The binder covers a patch of strand, loop and helix on a nuclear transport factor 2 family protein from Phyllobacteriaceae, where hydrophobic side chains lie among polar and acidic ones.

Target: MPPLTKMPTPFIWVAAALLTNAAVLPMTGPAAANGDLPAPVQTWYGALGAVDRSALEDVLADDARIDLRDLGIVQTRDEFLDSLDAWAEANKNAEILTRPGKATGNNAIAVEVCYRFPSNEVLFEETFELTGEKITRSVQQQLSENCEGF

Starting design, a 94-residue minibinder: MKKRVRLEPKNDDLIIRVYNDGSVVFEVSEDKKEEYKEYVKEVKEEAEKFLEKRLKKSGGKVTDSMLAQISQLIATLAKDNGVSNAYFSEKEEE

The predicted pose of the binder on its target:
């Protein structure tokens, strides 16, 4: 359930634009989020990791549909945003890792996404359709029960 | 040990527990049972359907990823019918 107050300022993830290693920090942050994917998709994963509702609102088209194939449901934009607190609680101990997915041949952007929990992991394929700088459709489907290669 | 799934509620009128064997149990405040009756029925049916499909692959146990997916299902089904949320949590039992 979203709070009924809407924050107007999107939190802009600058991970792609701000690759600062000014100290003895690791050489790279989340590499897949920084340059392998279109900006809306990078924003999506950055905003999910930060649980940034405003950024998620801004990157989703008003008529966006989030198709969760494994669950047999399709969320509207508002249903996704209303479910965000539950998503965050359920995934608070998960590490979310991304890499480019296989080409789809239909101009959709494919990402392979590992959700690594303390007790298990799951590998999803998530595909995105974009219009301008907005996500209009995503499809999530489990590929396997392990994240080999991550 | 048993785990429960509790979506972020506006209040504590409904607690949904998902156990390691895939059973789903609802604890509803006495004065709210009729209000939540249809939501509870729908969530139970859909969560158990999802779990039946997945428990064979997990060796009969509910995993962390399955709980996260069920949480998203529960939250998505929570509409304007007087139920806006439940919350996911884990508890240990003796």
């Amino acid at each position: 359930m979203p709070p009924l107050t809407k924050m107007p300022t999107p939190f802009i993830w600058v991970a792609a634009a701000l690759l600062t290693n000014a100290a003895v920090l690791p050489m790279t942050g989340p590499a897949a989020a920084n340059g392998d994917l279109p900006a809306p998709v990078q924003t999506w994963y950055g905003a999910l990791g930060a649980v940034d509702r405003s950024a998620l609102e801004d990157v989703l088209a008003d008529d966006a549909r989030i198709d969760l194939r494994d669950l047999g449901i399709v969320q509207t934009r508002d249903e996704f945003l209303d479910s965000l607190d539950a998503w965050a609680e359920a995934n608070k101990n998960a590490e979310i890792l991304t890499r480019p997915g296989k080409a789809t041949g239909n101009n959709a952007i494919a990402v392979e996404v590992c959700y690594r929990f303390p007790s298990n992991e799951v590998l999803f394929e998530e595909t995105f359709e974009l219009t301008g700088e907005k996500i209009t459709r995503s499809v999530q489907q489990q590929l396997s029960e392990n994240c080999e290669g991550f | 040990m048993k785990k429960r799934v509790r979506l972020e509620p506006k209040n504590d009128d409904l607690i949904i527990r998902v156990y390691n064997d895939g059973s789903v149990v609802f604890e509803v405040s006495e004065d709210k049972k009729e209000e939540y009756k249809e939501y509870v029925k729908e969530v139970k049916e859909e969560a158990e359907k999802f779990l039946e499909k997945r428990l064979k692959k997990s060796g009969g146990k509910v995993t962390d990823s399955m709980l996260a997916q069920i949480s998203q299902l529960i939250a998505t089904l929570a509409k304007d019918n007087g139920v806006s949320n439940a919350y996911f949590s884990e508890k240990e039992e003796e």

All structures here are computed, so every effect on binding is a prediction rather than a measurement. Each step swaps binder residues in the current lead, initially the starting design, and is compared with that lead.

Problem: What follows from swapping Arg54 to Phe, Ala68 to Phe and Ser84 to Thr?

Solution: The set is predicted to be deleterious. In the first helix, position 54 loses its salt bridge to target Asp70 and hydrogen bond to target Gln142. In the second, Phe68 reaches more target residues than alanine, including Trp87 and Phe124, but the binder shifts. Loop position 84 makes no lasting contact either way.

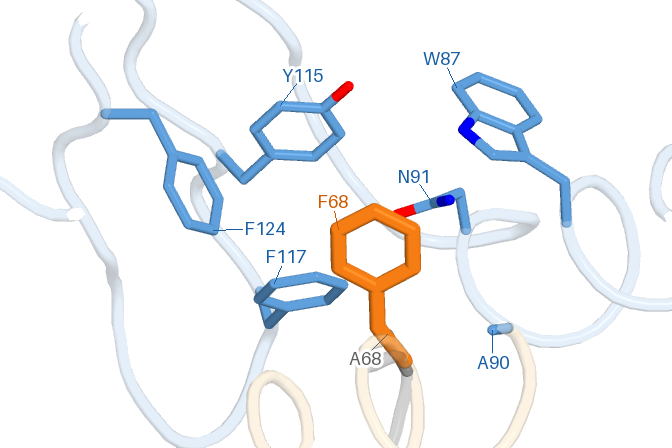
Ala68 (gray) to Phe (orange), with target residues including Trp87, Phe117 and Phe124 in blue. These views use one predicted model apiece and draw its polar contacts as dashes; some don't hold up in repeat predictions, and the text doesn't count them.

Problem: How does Ala68 to Leu fare?

Solution: It scores below the current lead. Alanine sits against target Ala90 and Phe117, whereas leucine meets Trp87. The binder moves and loses hydrogen bonds to target Asn120, suggesting little room here.

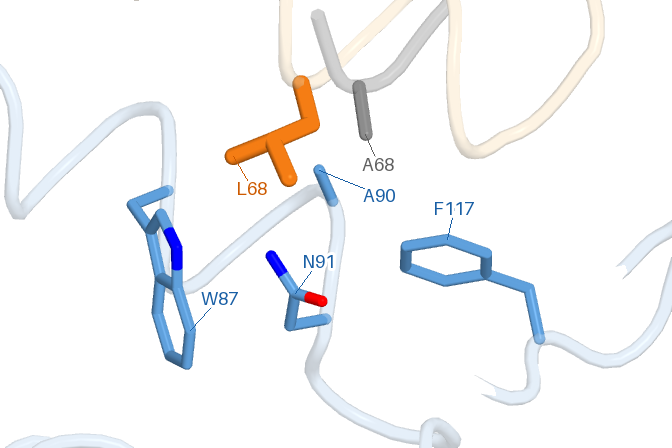
Ala68 to Leu, with target Trp87, Ala90 and Phe117.

Problem: What does Arg54 to Leu do?

Solution: It is predicted to diminish binding. Leucine cannot replace arginine's polar bonds to target Asp70 and Gln142, and the binder shifts.

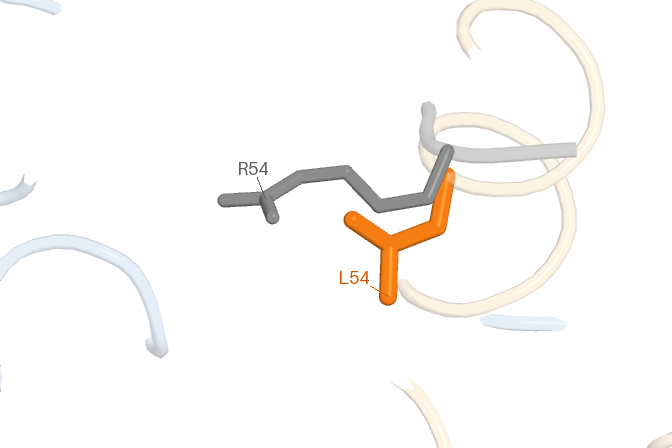
Arg54 to Leu, with no target residue close enough to show.

Problem: What about Leu73 to Glu, in the second helix?

Solution: This is predicted to be very harmful, and no reliable complex emerges. Leucine rests on target Leu71 and Ile73, a greasy surface probably unsuited to a charge.

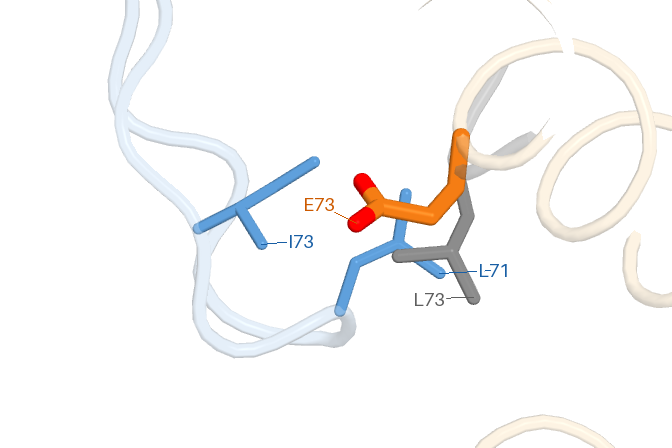
Leu73 to Glu, overlaid on the earlier pose beside target Leu71 and Ile73.

Problem: How do Arg54 to Lys, Asp64 to Leu and Ala68 to Glu combine?

Solution: They score far below the current lead, leaving the binder's placement uncertain. Leucine lacks the polar side chain with which Asp64, in the second helix, bonds to target Ser119, and Glu68 brings charge to a nonpolar contact. No swap can be blamed individually.

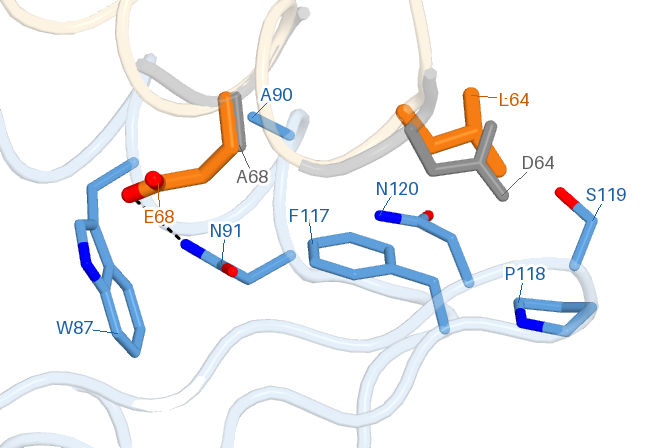
Asp64 to Leu and Ala68 to Glu, with target Ala90, Phe117 and Ser119.

Problem: What happens with Lys57 to Arg, Asp64 to Leu and Ala68 to Leu?

Solution: The trio is predicted to be strongly deleterious, again without a dependable model. Lys57, in the first helix, only grazes target Glu145, so the likelier causes are lost hydrogen bonding at 64 and bulk at 68.

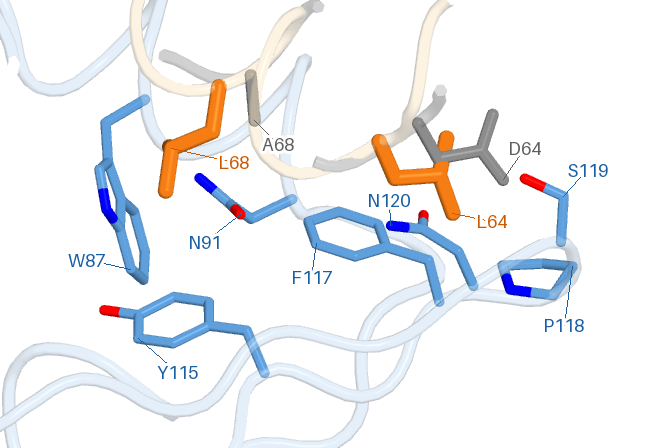
Asp64 to Leu and Ala68 to Leu, overlaid on the earlier pose near target Trp87, Phe117 and Ser119.

Problem: What does Glu46 to Lys, in the first helix, do?

Solution: It is predicted to boost binding greatly and becomes the current lead. Glutamate makes no lasting contact, while lysine lies against target Ile73 and hydrogen-bonds to the backbone of target Gly72. Its positive charge may also suit this acidic target.

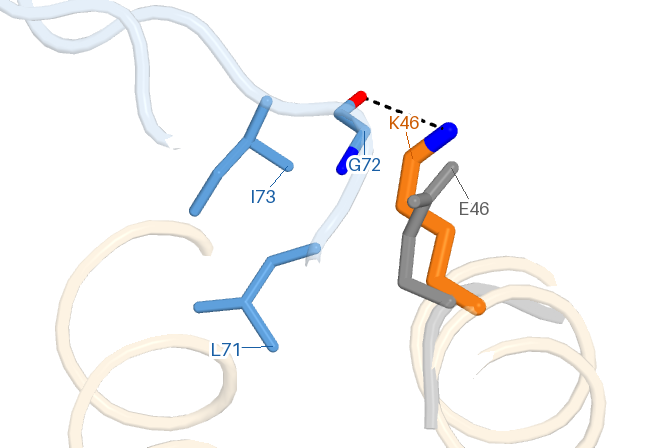
Glu46 to Lys, with target Leu71, Gly72 and Ile73.

Problem: How does Asp80 to Glu, in the second helix, fare?

Solution: It is predicted to be neutral and is not kept. The longer side chain gains contact with target Glu79 but brings like charges together, perhaps cancelling any benefit. Binder Lys79 switches its salt bridge from target Glu79 to Asp82.

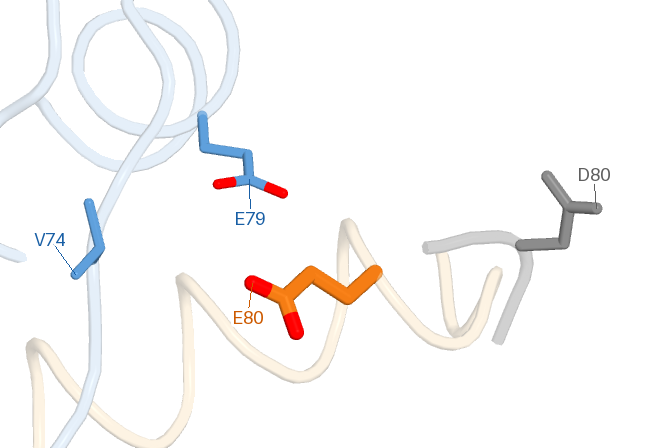
Asp80 to Glu, with target Val74 and Glu79.

Problem: What comes of Gln69 to Lys, Asp80 to Glu and Ala86 to Leu?

Solution: The set is predicted to be beneficial, and all three swaps enter the current lead. In the second helix, Lys69 retains glutamine's contact with target Leu71, gives up Phe124, hydrogen-bonds to Gln140 and takes over the Asp70 salt bridge from binder Arg54. Lys69 is the plausible contributor, though it is not isolated: Glu80 alone changes little, and binder Leu86, in a loop, has no steady partner.

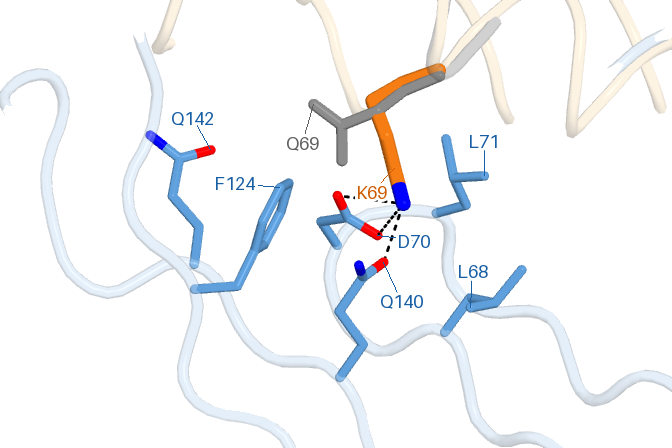
Gln69 to Lys, with target Asp70, Leu71 and Gln140.

Problem: What about Ser65 to Val, Leu73 to Phe and Ala75 to Gln, all in the second helix?

Solution: They are predicted to be very harmful, and no trustworthy arrangement results. Valine lacks the hydroxyl that Ser65 offers target Asn120. The other swaps may crowd target Leu71, Ile73 and Ser83.

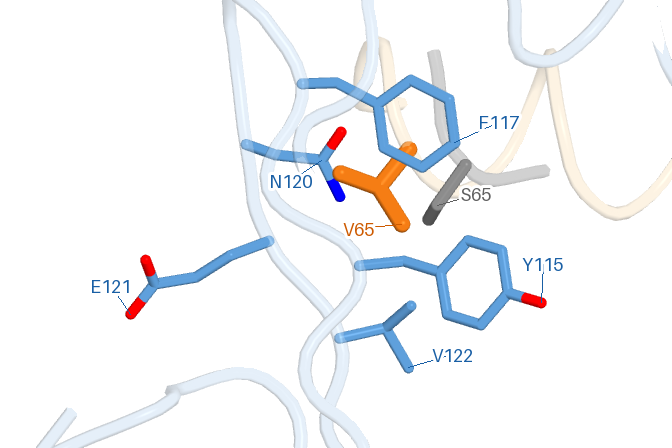
Ser65 to Val, overlaid on the earlier pose near target Phe117, Asn120 and Val122.

Problem: What does Thr63 to Asp, in the loop before the second helix, do?

Solution: It scores below the current lead. Both residues touch and hydrogen-bond to target Asn120, so local contacts do not explain the drop. Farther away, binder Lys79 loses target Asp82, and binder Phe88 loses target Ala86.

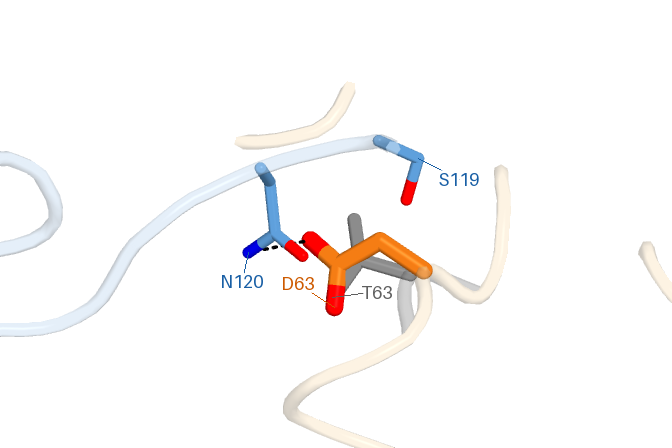
Thr63 to Asp, with target Ser119 and Asn120.

Problem: How do Arg54 to Tyr, Glu80 to Asp and Phe88 to Gly fare?

Solution: Together they are predicted to be harmless, without displacing the current lead. Tyr54 hydrogen-bonds to target Asp70 and rests against Gln142, arginine's former partner, while binder Lys69 loses its salt bridge. Asp80 stays near target Glu79. Loop residue Gly88 abandons target Ala86, but binder Tyr87 steps in, possibly compensating.

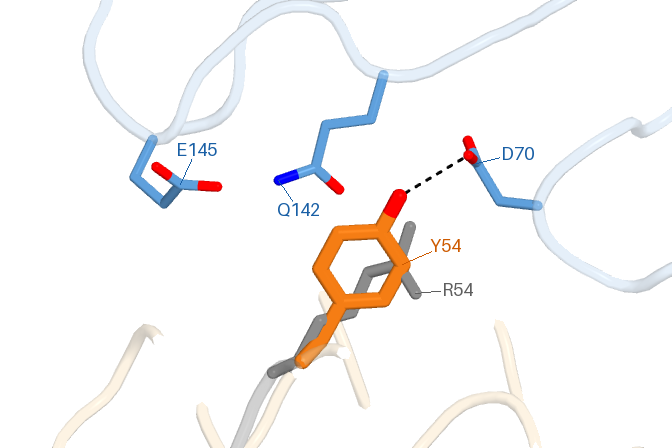
Arg54 to Tyr, with target Asp70, Gln142 and Glu145.

Problem: What follows from Lys46 to Met, Phe50 to Ala and Ser65 to Gly?

Solution: They are predicted to diminish binding sharply. The binder shifts and all three contacts fade: position 46 with target Ile73, position 50, in the first helix, with Asp70 and Leu71, and position 65 with Phe117, Asn120 and Val122. Their separate costs are unknown.

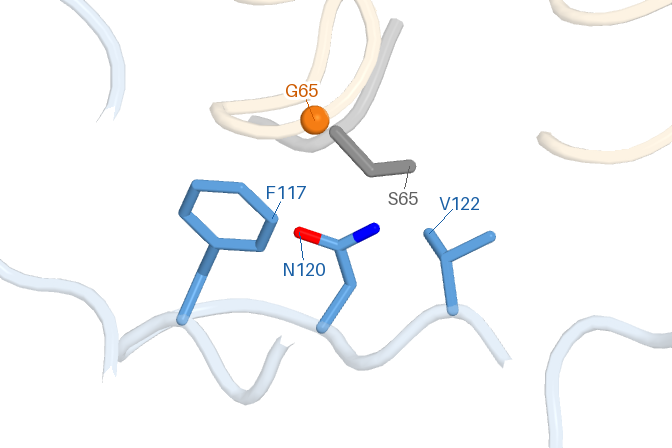
Ser65 to Gly, with target Phe117, Asn120 and Val122.

Problem: What about Tyr87 to Phe, in a loop?

Solution: It scores about level with the current lead, which stays. Neither ring steadily touches the target, so the hydroxyl seems dispensable.

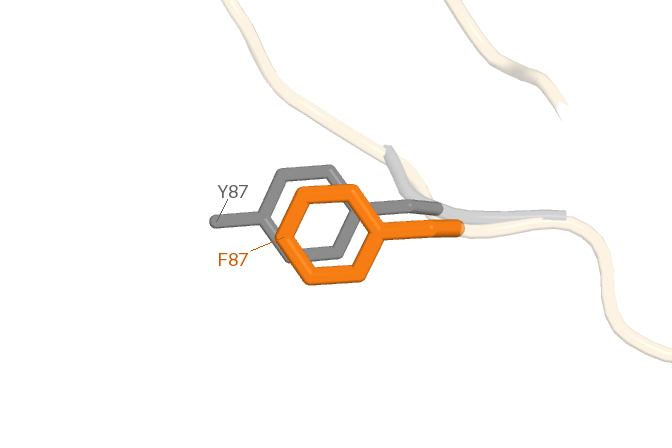
Tyr87 to Phe, with no target residue close enough to show.

Problem: How do Leu73 to Gln, Ala75 to Phe and Glu80 to Ile combine?

Solution: They are predicted to be strongly deleterious. Gln73 keeps target Leu71 but loses Ile73, and Phe75 meets target Ala86 instead of Ser83 as the binder moves. Ile80 removes the like-charge pairing with target Glu79, but any gain is apparently outweighed.

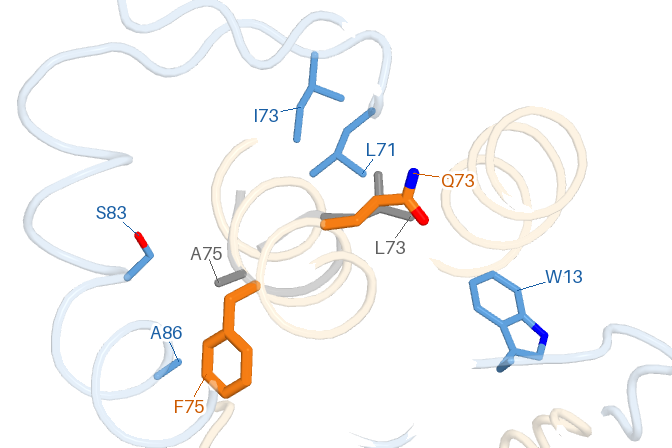
Leu73 to Gln and Ala75 to Phe, with target Leu71, Ile73, Ser83 and Ala86.

Problem: What comes of Asp64 to Glu, Lys79 to Arg and Glu80 to Met?

Solution: The design scores far below the current lead. Glu64 still touches target Phe117 but loses the hydrogen bonds to Ser119 and Asn120, and the binder shifts. Arg79 adds a salt bridge to target Asp78 alongside Asp82, and Met80 rests on target Glu79. The loss at 64 is the likeliest cause, suggesting that length matters as well as charge.

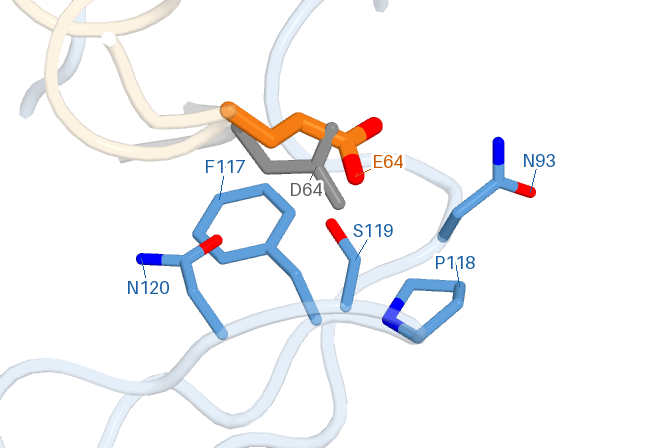
Asp64 to Glu, with target Phe117, Ser119 and Asn120.

The best design carries Glu46 to Lys, Gln69 to Lys, Asp80 to Glu and Ala86 to Leu. It scores far above the start, and its interface is predicted with confidence.

Final design: MKKRVRLEPKNDDLIIRVYNDGSVVFEVSEDKKEEYKEYVKEVKEKAEKFLEKRLKKSGGKVTDSMLAKISQLIATLAKENGVSNLYFSEKEEE

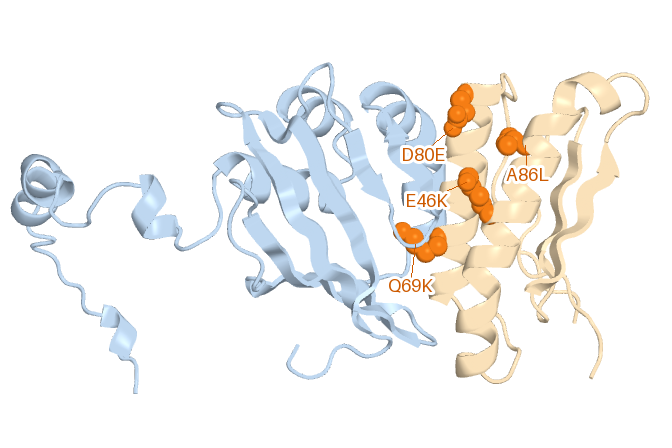
The final complex, with the target pale blue, the binder pale orange and the changed side chains as orange spheres.

The predictions favor a binder that covers target Leu71 and Ile73 with hydrophobic Phe50 and Leu73, and meets the target's Ser119–Asn120 loop with short, polar Thr63, Asp64 and Ser65. They favor lysine at binder position 46, beside target Ile73, and probably at 69, beside target Asp70. Binder position 54 appears to need a long side chain that can hydrogen-bond, while small alanine suits 68 and probably 75. Binder positions 80 and 87 tolerate conservative swaps. The changes to avoid are charge at 73, bulk at 68, a purely hydrophobic residue at 54 and aspartate at 63. Replacing Asp64 or Ser65 also looks risky, although that evidence comes only from combined swaps.